# Design review: a minibinder against an alphaproteobacterial NifU N-terminal domain protein

The target was the NIF system FeS cluster assembly NifU N-terminal domain-containing protein from Alphaproteobacteria.

Target sequence: MLDDIYNRRILELAADIPRLGRLEGPDASATAHSRLCGSTVTVDLALGPDDTVTDFAHEVRACALGQASSSLMARHVVGTSAEDLRRLREAVRSMLKEGAAAPDGRWADFAVLEPVRDFRARHASTLLTFDAVVDALDQIAAKRQAA

Starting design, a 91-residue minibinder: GKKEKEKLFYRQLRQLKNLLPKVTNPSIKEKAEWEIESFAKMIEDAISLNGSDEFYDYVEWRGENSLSFLFYVLQEKDGLTYEQVEEIANQ

Every structure and every change in binding described here came from a model's prediction for that variant, and none was measured.

## The binder's second and third helices

Step 1 put asparagine in place of Tyr72 and methionine in place of Val73, on the binder's third helix. The starting sequence, which served as the working design, had no reliable placement on the target, so none of its residues had known contacts. The pair scored below it and was dropped. The variant's placement was also uncertain, leaving no structural explanation.

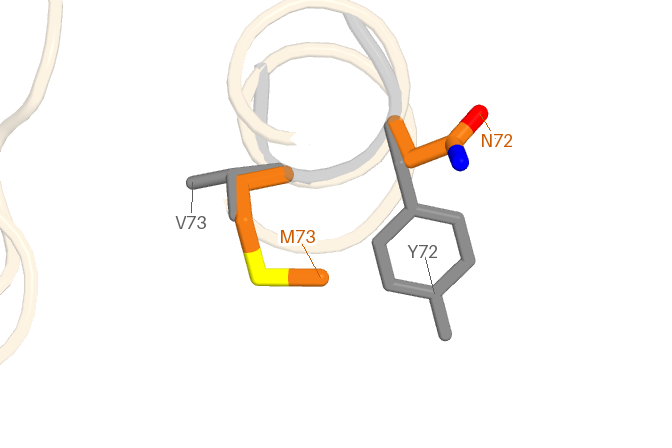
Asparagine in place of Tyr72 and methionine in place of Val73, with the old binder laid onto the new pose; old side chains are gray, new ones orange and target residues blue, though none is near enough to appear here. The close-ups each come from a single predicted structure, whose polar contacts are dashed; a bond that most other predictions lack is treated as absent in the text.

Step 2 tried tryptophan in place of Phe55 and arginine in place of Asn65 on the same helix, adding bulk and a positive charge. The combination was computed to be unfavorable. The model still could not settle on a binding mode, and the two swaps could not be judged separately.

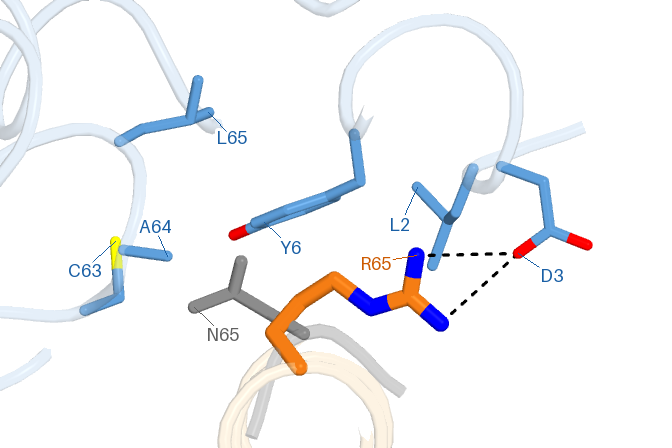
Arginine in place of Asn65, with target residues including Tyr6, Cys63, Ala64 and Leu65.

Step 3 made a single swap, tryptophan in place of the binder's Tyr72. It scored below the working design. The larger ring brought no dependable contacts from which to infer a cause.

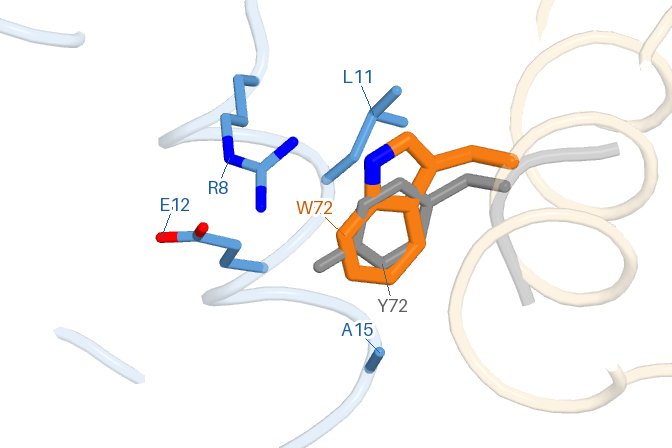
Tryptophan in place of Tyr72, with the target's Arg8, Leu11, Glu12 and Ala15.

Step 4 combined tyrosine in place of both Lys31 and Trp34, on the binder's second helix, with asparagine in place of Tyr72. The computed effect was unfavorable. Docking remained ambiguous, and so did the reason.

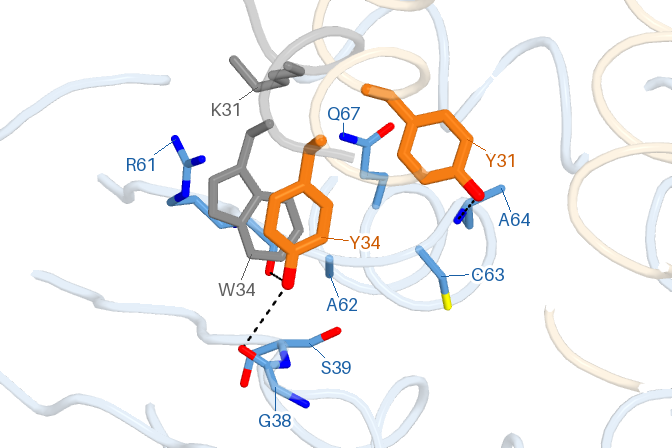
Tyrosine in place of Trp34 and Lys31, with target residues including Gly38, Ser39, Arg61 and Gln67.

Step 5 placed three swaps on the binder's third helix: glutamate in place of Tyr58, phenylalanine in place of Trp61 and glutamine in place of Leu67. The variant scored about level with the working design and was not kept. With neither convincingly docked, the tie said little about what these positions would need in a formed interface.

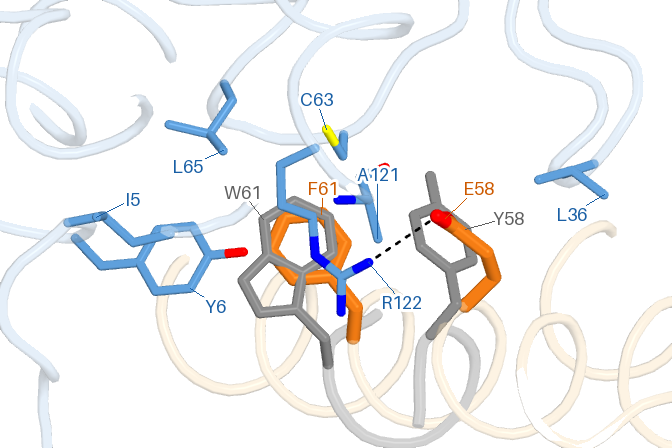
Phenylalanine in place of Trp61 and glutamate in place of Tyr58, with target residues including Tyr6, Leu36, Leu65 and Arg122.

Step 6 introduced valine in place of the binder's Phe69, trading a third-helix ring for a small branched side chain. It was computed to be unfavorable, and the starting sequence remained the working design. The modelled complex was too uncertain to show why.

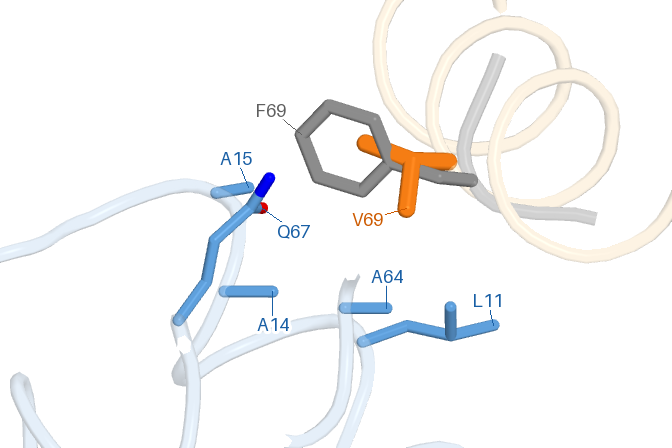
Valine in place of Phe69, with the target's Leu11, Ala14, Ala15, Ala64 and Gln67.

Step 7 put methionine in place of Glu35 on the binder's second helix, where the glutamate had no assignable partner. The variant scored far above the starting sequence and became the working design. The binder now took a well-defined position, with its Met35 resting against the target's Cys63 and Ala64. Burying a carboxylate against such small, uncharged residues would cost it its water without supplying a countercharge. A flexible, nonpolar methionine probably removed that penalty and let the surfaces close together.

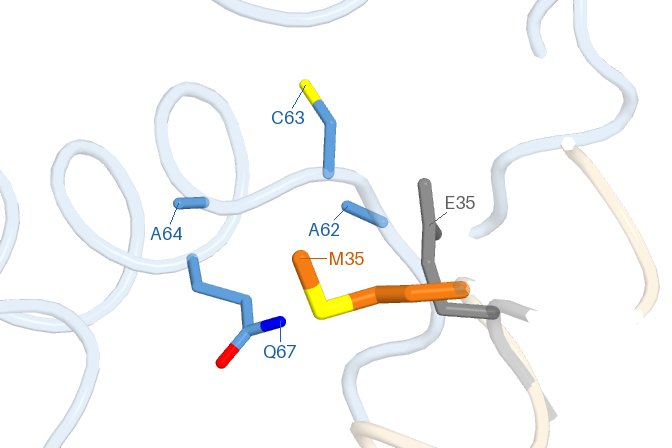
Methionine in place of Glu35, with the target's Ala62, Cys63, Ala64 and Gln67.

## The target's cysteine loops and the helix around Leu11

Step 8 tried lysine in place of the binder's Arg62, a third-helix residue that lay against the target's Cys63. The swap was computed to be strongly unfavorable. The binder lost its defined position even though the charge was preserved, suggesting that arginine's reach or its flat guanidinium group mattered here.

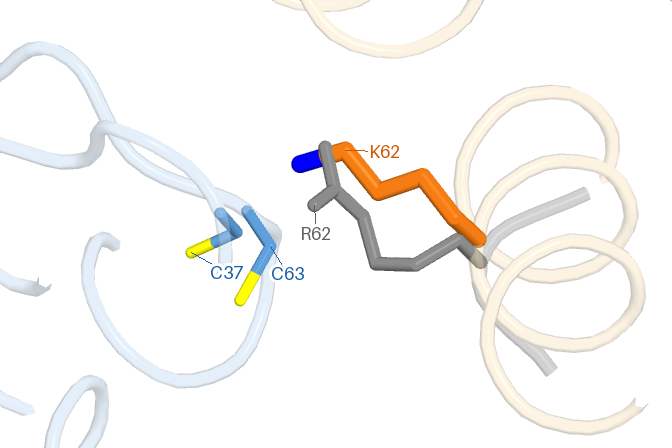
Lysine in place of Arg62, with the target's Cys37 and Cys63.

Step 9 used leucine in place of Tyr58 and valine in place of Tyr72. The binder's Tyr58 had touched the target's Leu36 and Ala121, while its Tyr72 had covered the target's Leu11, Glu12 and Ala15. The variant scored far below the working design and could no longer be placed reliably. Shorter side chains may have loosened both ends of the third helix's footprint, although either swap could have caused the loss.

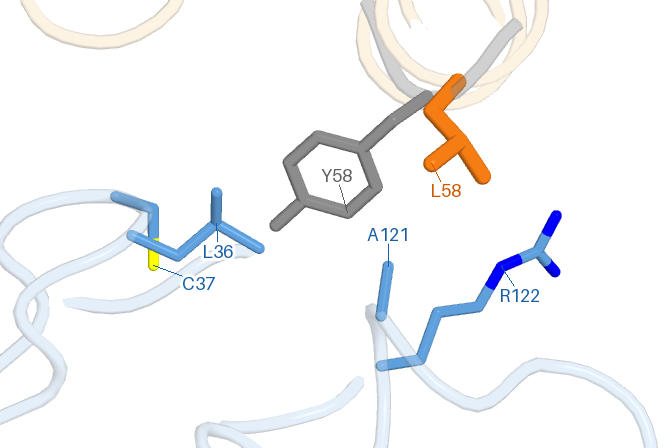
Leucine in place of Tyr58, laid onto the earlier design's pose, with the target's Leu36, Cys37, Ala121 and Arg122.

Step 10 brought leucine in place of Ile28, phenylalanine in place of Met42 and aspartate in place of Glu54. On the binder's second helix, Ile28 had grazed the target's Ala15 and Met42 had leaned on the target's Cys37; Glu54, on the third, had no consistent partner. The computed result was strongly unfavorable, with no clear binding mode. A rigid ring might have crowded the target's Cys37 loop, but that swap was not tested alone.

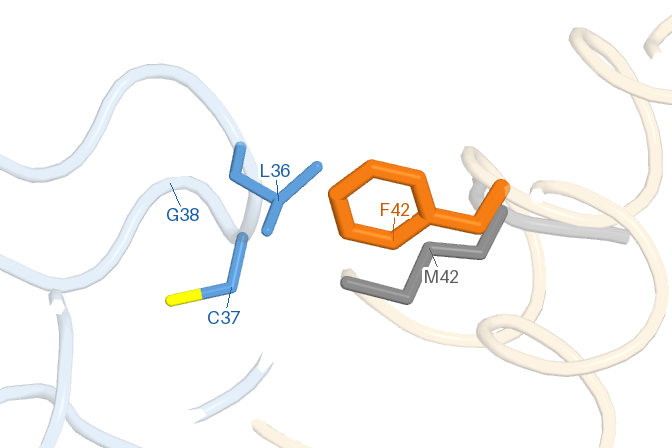
Phenylalanine in place of Met42, with the target's Leu36, Cys37 and Gly38.

Step 11 put phenylalanine in place of both Trp61 and Tyr72. The binder's tryptophan had contacted the target's Cys63, Leu65 and Arg122, and the tyrosine the target's Leu11, Glu12 and Ala15. The pair scored far below the working design, though it stayed docked. The binder's Phe61 exchanged the target's Cys63 for Tyr6, its Phe72 added the target's Arg8, and its Tyr58 reached the target's Cys37. However, the binder's Met35 came away from the target's Cys63 and Ala64, and its Phe69 also left that alanine. Losing this central packing plausibly outweighed the gains.

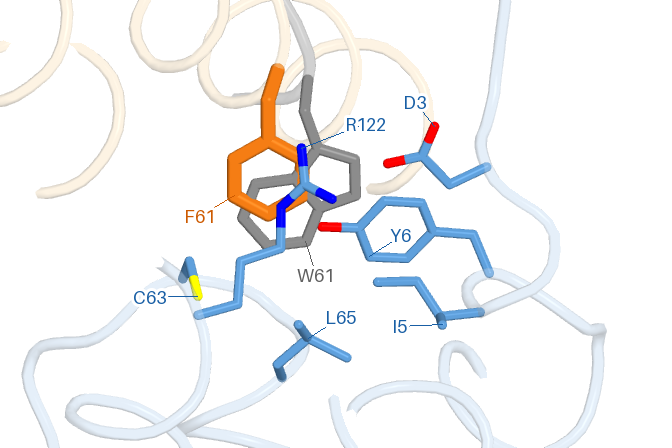
Phenylalanine in place of Trp61, with target residues including Tyr6, Cys63, Leu65 and Arg122.

Step 12 combined leucine in place of Met42, isoleucine in place of Trp61 and valine in place of Glu76. These binder residues had respectively touched the target's Cys37, covered its Cys63, Leu65 and Arg122, and formed a salt bridge with its Arg8. The set was computed to be highly unfavorable, and the placement became uncertain. Removing a broad ring and a charge pair together probably cost too much, though their shares were unresolved.

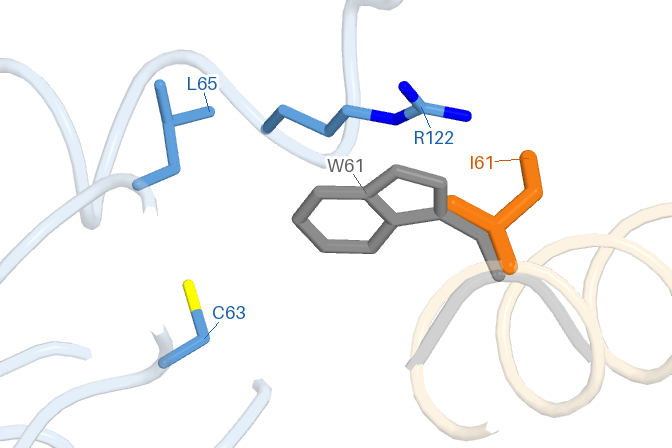
Isoleucine in place of Trp61, laid onto the earlier design's pose, with the target's Cys63, Leu65 and Arg122.

Step 13 tested tyrosine in place of Arg62, the binder residue beside the target's Cys63. It scored far below the working design. Tyrosine kept that contact, but the binder's Met35 and Phe69 both lost the target's Ala64. As with lysine, the shape seemed a poor substitute for arginine's, in this case disturbing the fit of neighboring side chains.

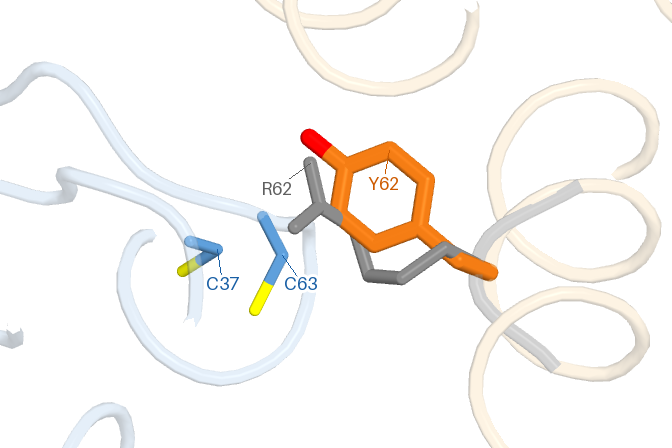
Tyrosine in place of Arg62, with the target's Cys37 and Cys63.

Step 14 put methionine in place of the binder's Phe69, whose ring had spanned the target's Leu11, Ala14, Ala15 and Ala64. The swap was computed to be strongly unfavorable, leaving no trustworthy pose. Valine had also lowered the starting design's score, so hydrophobicity alone appeared insufficient. A broad, rigid ring was probably better at bridging these two target helices.

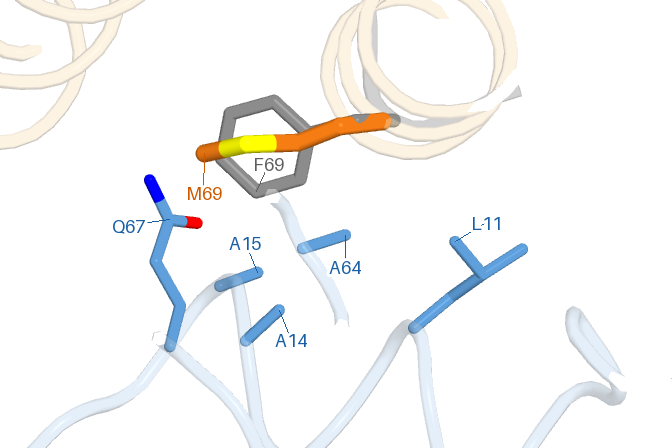
Methionine in place of Phe69, with the target's Leu11, Ala14, Ala15, Ala64 and Gln67.

Step 15 joined lysine in place of Arg62 with valine in place of Phe71 and isoleucine in place of Val73. In the binder, Arg62 had met the target's Cys63, Phe71 had no lasting target contact, and Val73 had only brushed the target's Ala15. The variant scored far below the working design and lost its defined placement. Lysine had done as much alone in step 8, so little could be inferred about the other two swaps.

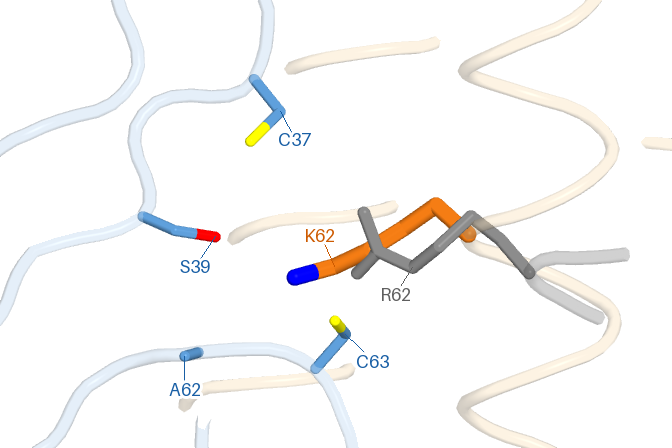
Lysine in place of Arg62, with the target's Cys37, Ser39, Ala62 and Cys63.

Step 16 tried tyrosine in place of the binder's Ser68, which sat against the target's Leu11. The computed effect was strongly unfavorable. No reliable contacts remained to inspect, but the ring may have been too large where the binder's third helix approached the target.

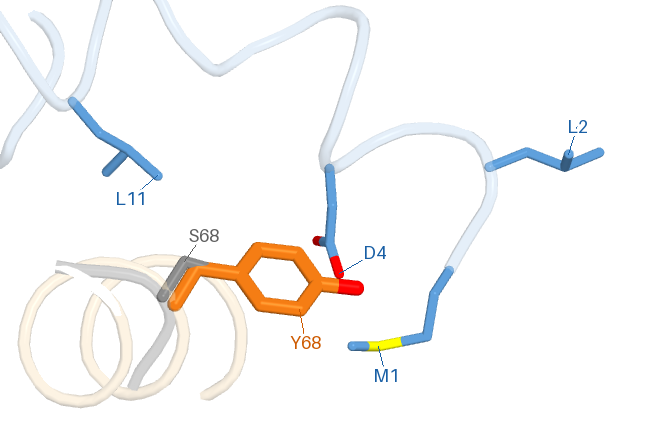
Tyrosine in place of Ser68, with the target's Met1, Leu2, Asp4 and Leu11.

## Around the target's Ala64 and Gln67

Step 17 introduced aspartate in place of Asn65 and lysine in place of Glu86. The binder's Asn65 had touched the target's Ala64 and hydrogen-bonded to its backbone, while Glu86, on the binder's fourth helix, had no regular target contact. The pair scored above the working design, and both swaps were carried forward alongside Met35.

The binder's Asp65 kept the Ala64 interactions, lay against the target's Tyr6 and Cys63, and gained a hydrogen bond to that tyrosine. The binder's Tyr58 also reached the target's Cys37. A compact carboxylate can accept hydrogen bonds from both a backbone amide and a tyrosine hydroxyl, which offered a plausible explanation, although a contribution from the charge reversal at binder position 86 could not be excluded.

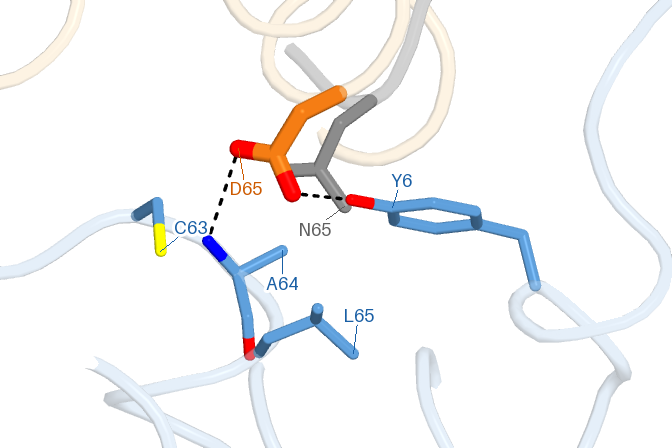
Aspartate in place of Asn65, with the target's Tyr6, Cys63, Ala64 and Leu65.

Step 18 put tryptophan in place of both Arg62 and Asp65, with leucine in place of Ser68. In the working design, the arginine touched the target's Cys63, the aspartate bonded to its Tyr6 and Ala64, and the serine now met its Leu2. The trio was computed to be strongly unfavorable.

The new side chains all found partners: Trp62 reached the target's Cys37 and Cys63, Trp65 its Tyr6, Ile10, Leu11 and Ala64, and Leu68 its Leu11. The binder's Glu30 also gained a salt bridge to the target's Arg61, and its Tyr58 met the target's Arg122. Yet the aspartate's hydrogen bonds vanished, the binder's Lys31 left the target's Ile17 and Leu20, and its Trp34 left the target's Gly38. The added bulk may have shifted the second helix out of its seat.

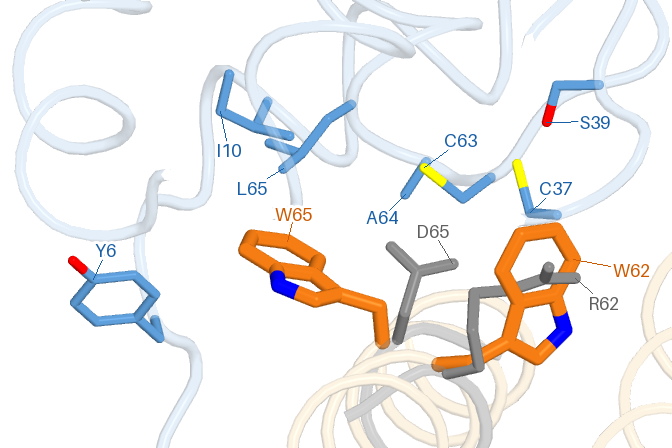
Tryptophan in place of Asp65 and Arg62, with target residues including Tyr6, Ile10, Cys37, Cys63 and Ala64.

Step 19 used arginine in place of Lys31 and asparagine in place of both Ser38 and Glu76. The binder's lysine had lain along the target's Ile17, Leu20 and Gln67, the serine had hydrogen-bonded to the target's Cys37 backbone, and the glutamate had paired with the target's Arg8. The set was computed to be favorable, and all three swaps entered the working design.

The binder's Arg31 hydrogen-bonded to the target's Gln67 and to the backbone of its Ala14 and Ala15, while still packing against its Ile17 and Gln67. The binder's Asn38 preserved the backbone bond, its Asn76 held the target's Arg8 through a hydrogen bond, and its Lys77 gained a salt bridge to the target's Asp16. Arginine's several donors may have secured this edge of the interface, but no variant separated its effect from those of the asparagines.

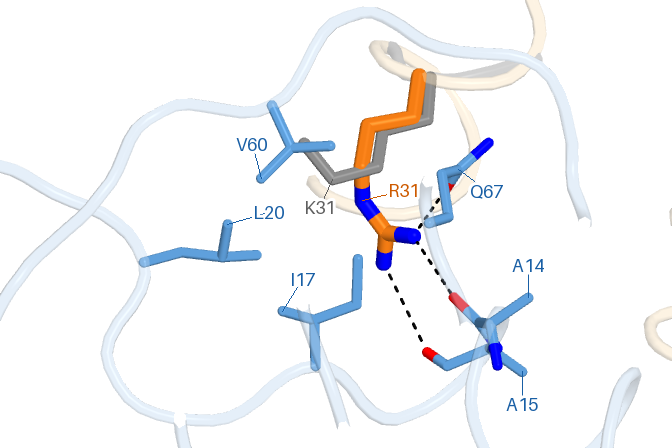
Arginine in place of Lys31, with target residues including Ala14, Ala15, Ile17 and Gln67.

## The whole interface

The best design overall came from step 19 and carried Arg31, Met35, Asn38, Asp65, Asn76 and Lys86. It scored far above the starting design, with a confidently predicted interface.

Final sequence: GKKEKEKLFYRQLRQLKNLLPKVTNPSIKERAEWMIENFAKMIEDAISLNGSDEFYDYVEWRGEDSLSFLFYVLQNKDGLTYEQVKEIANQ

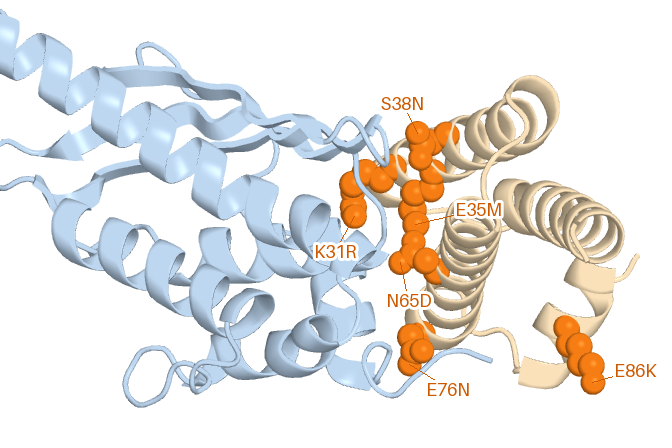
The final complex, with the target pale blue, the binder pale orange and side chains that differ from the start as orange spheres.

The predictions favored a binder whose second and third helices closed around the target's Cys63 and Ala64. The clearest preference was for nonpolar methionine over glutamate at binder position 35. Single swaps also supported arginine at 62, phenylalanine at 69 and a small residue such as serine at 68. Large aromatics at binder positions 58, 61 and 72 covered the target around Leu36, Leu65 and Leu11 respectively, and methionine at 42 met the target's Cys37, though support for these came mostly from combined swaps. The binder's Trp34 lay across the target's Gly38, Ser39, Arg61 and Ala62.

Around that packing, the predictions favored polar side chains with specific partners: aspartate at binder position 65 for the target's Tyr6 and Ala64 backbone, arginine at 31 for its Gln67 and its Ala14 and Ala15 backbone, and hydrogen-bonding residues at 38 and 76 for its Cys37 backbone and Arg8. These gains were established only in groups.

The predictions disfavored lysine or tyrosine at binder position 62, loss of the ring at 69, tyrosine at 68, and combinations that shrank the docked binder's aromatics. Above all, they argued against buying new contacts at the expense of the packing and hydrogen bonding around the target's Ala64.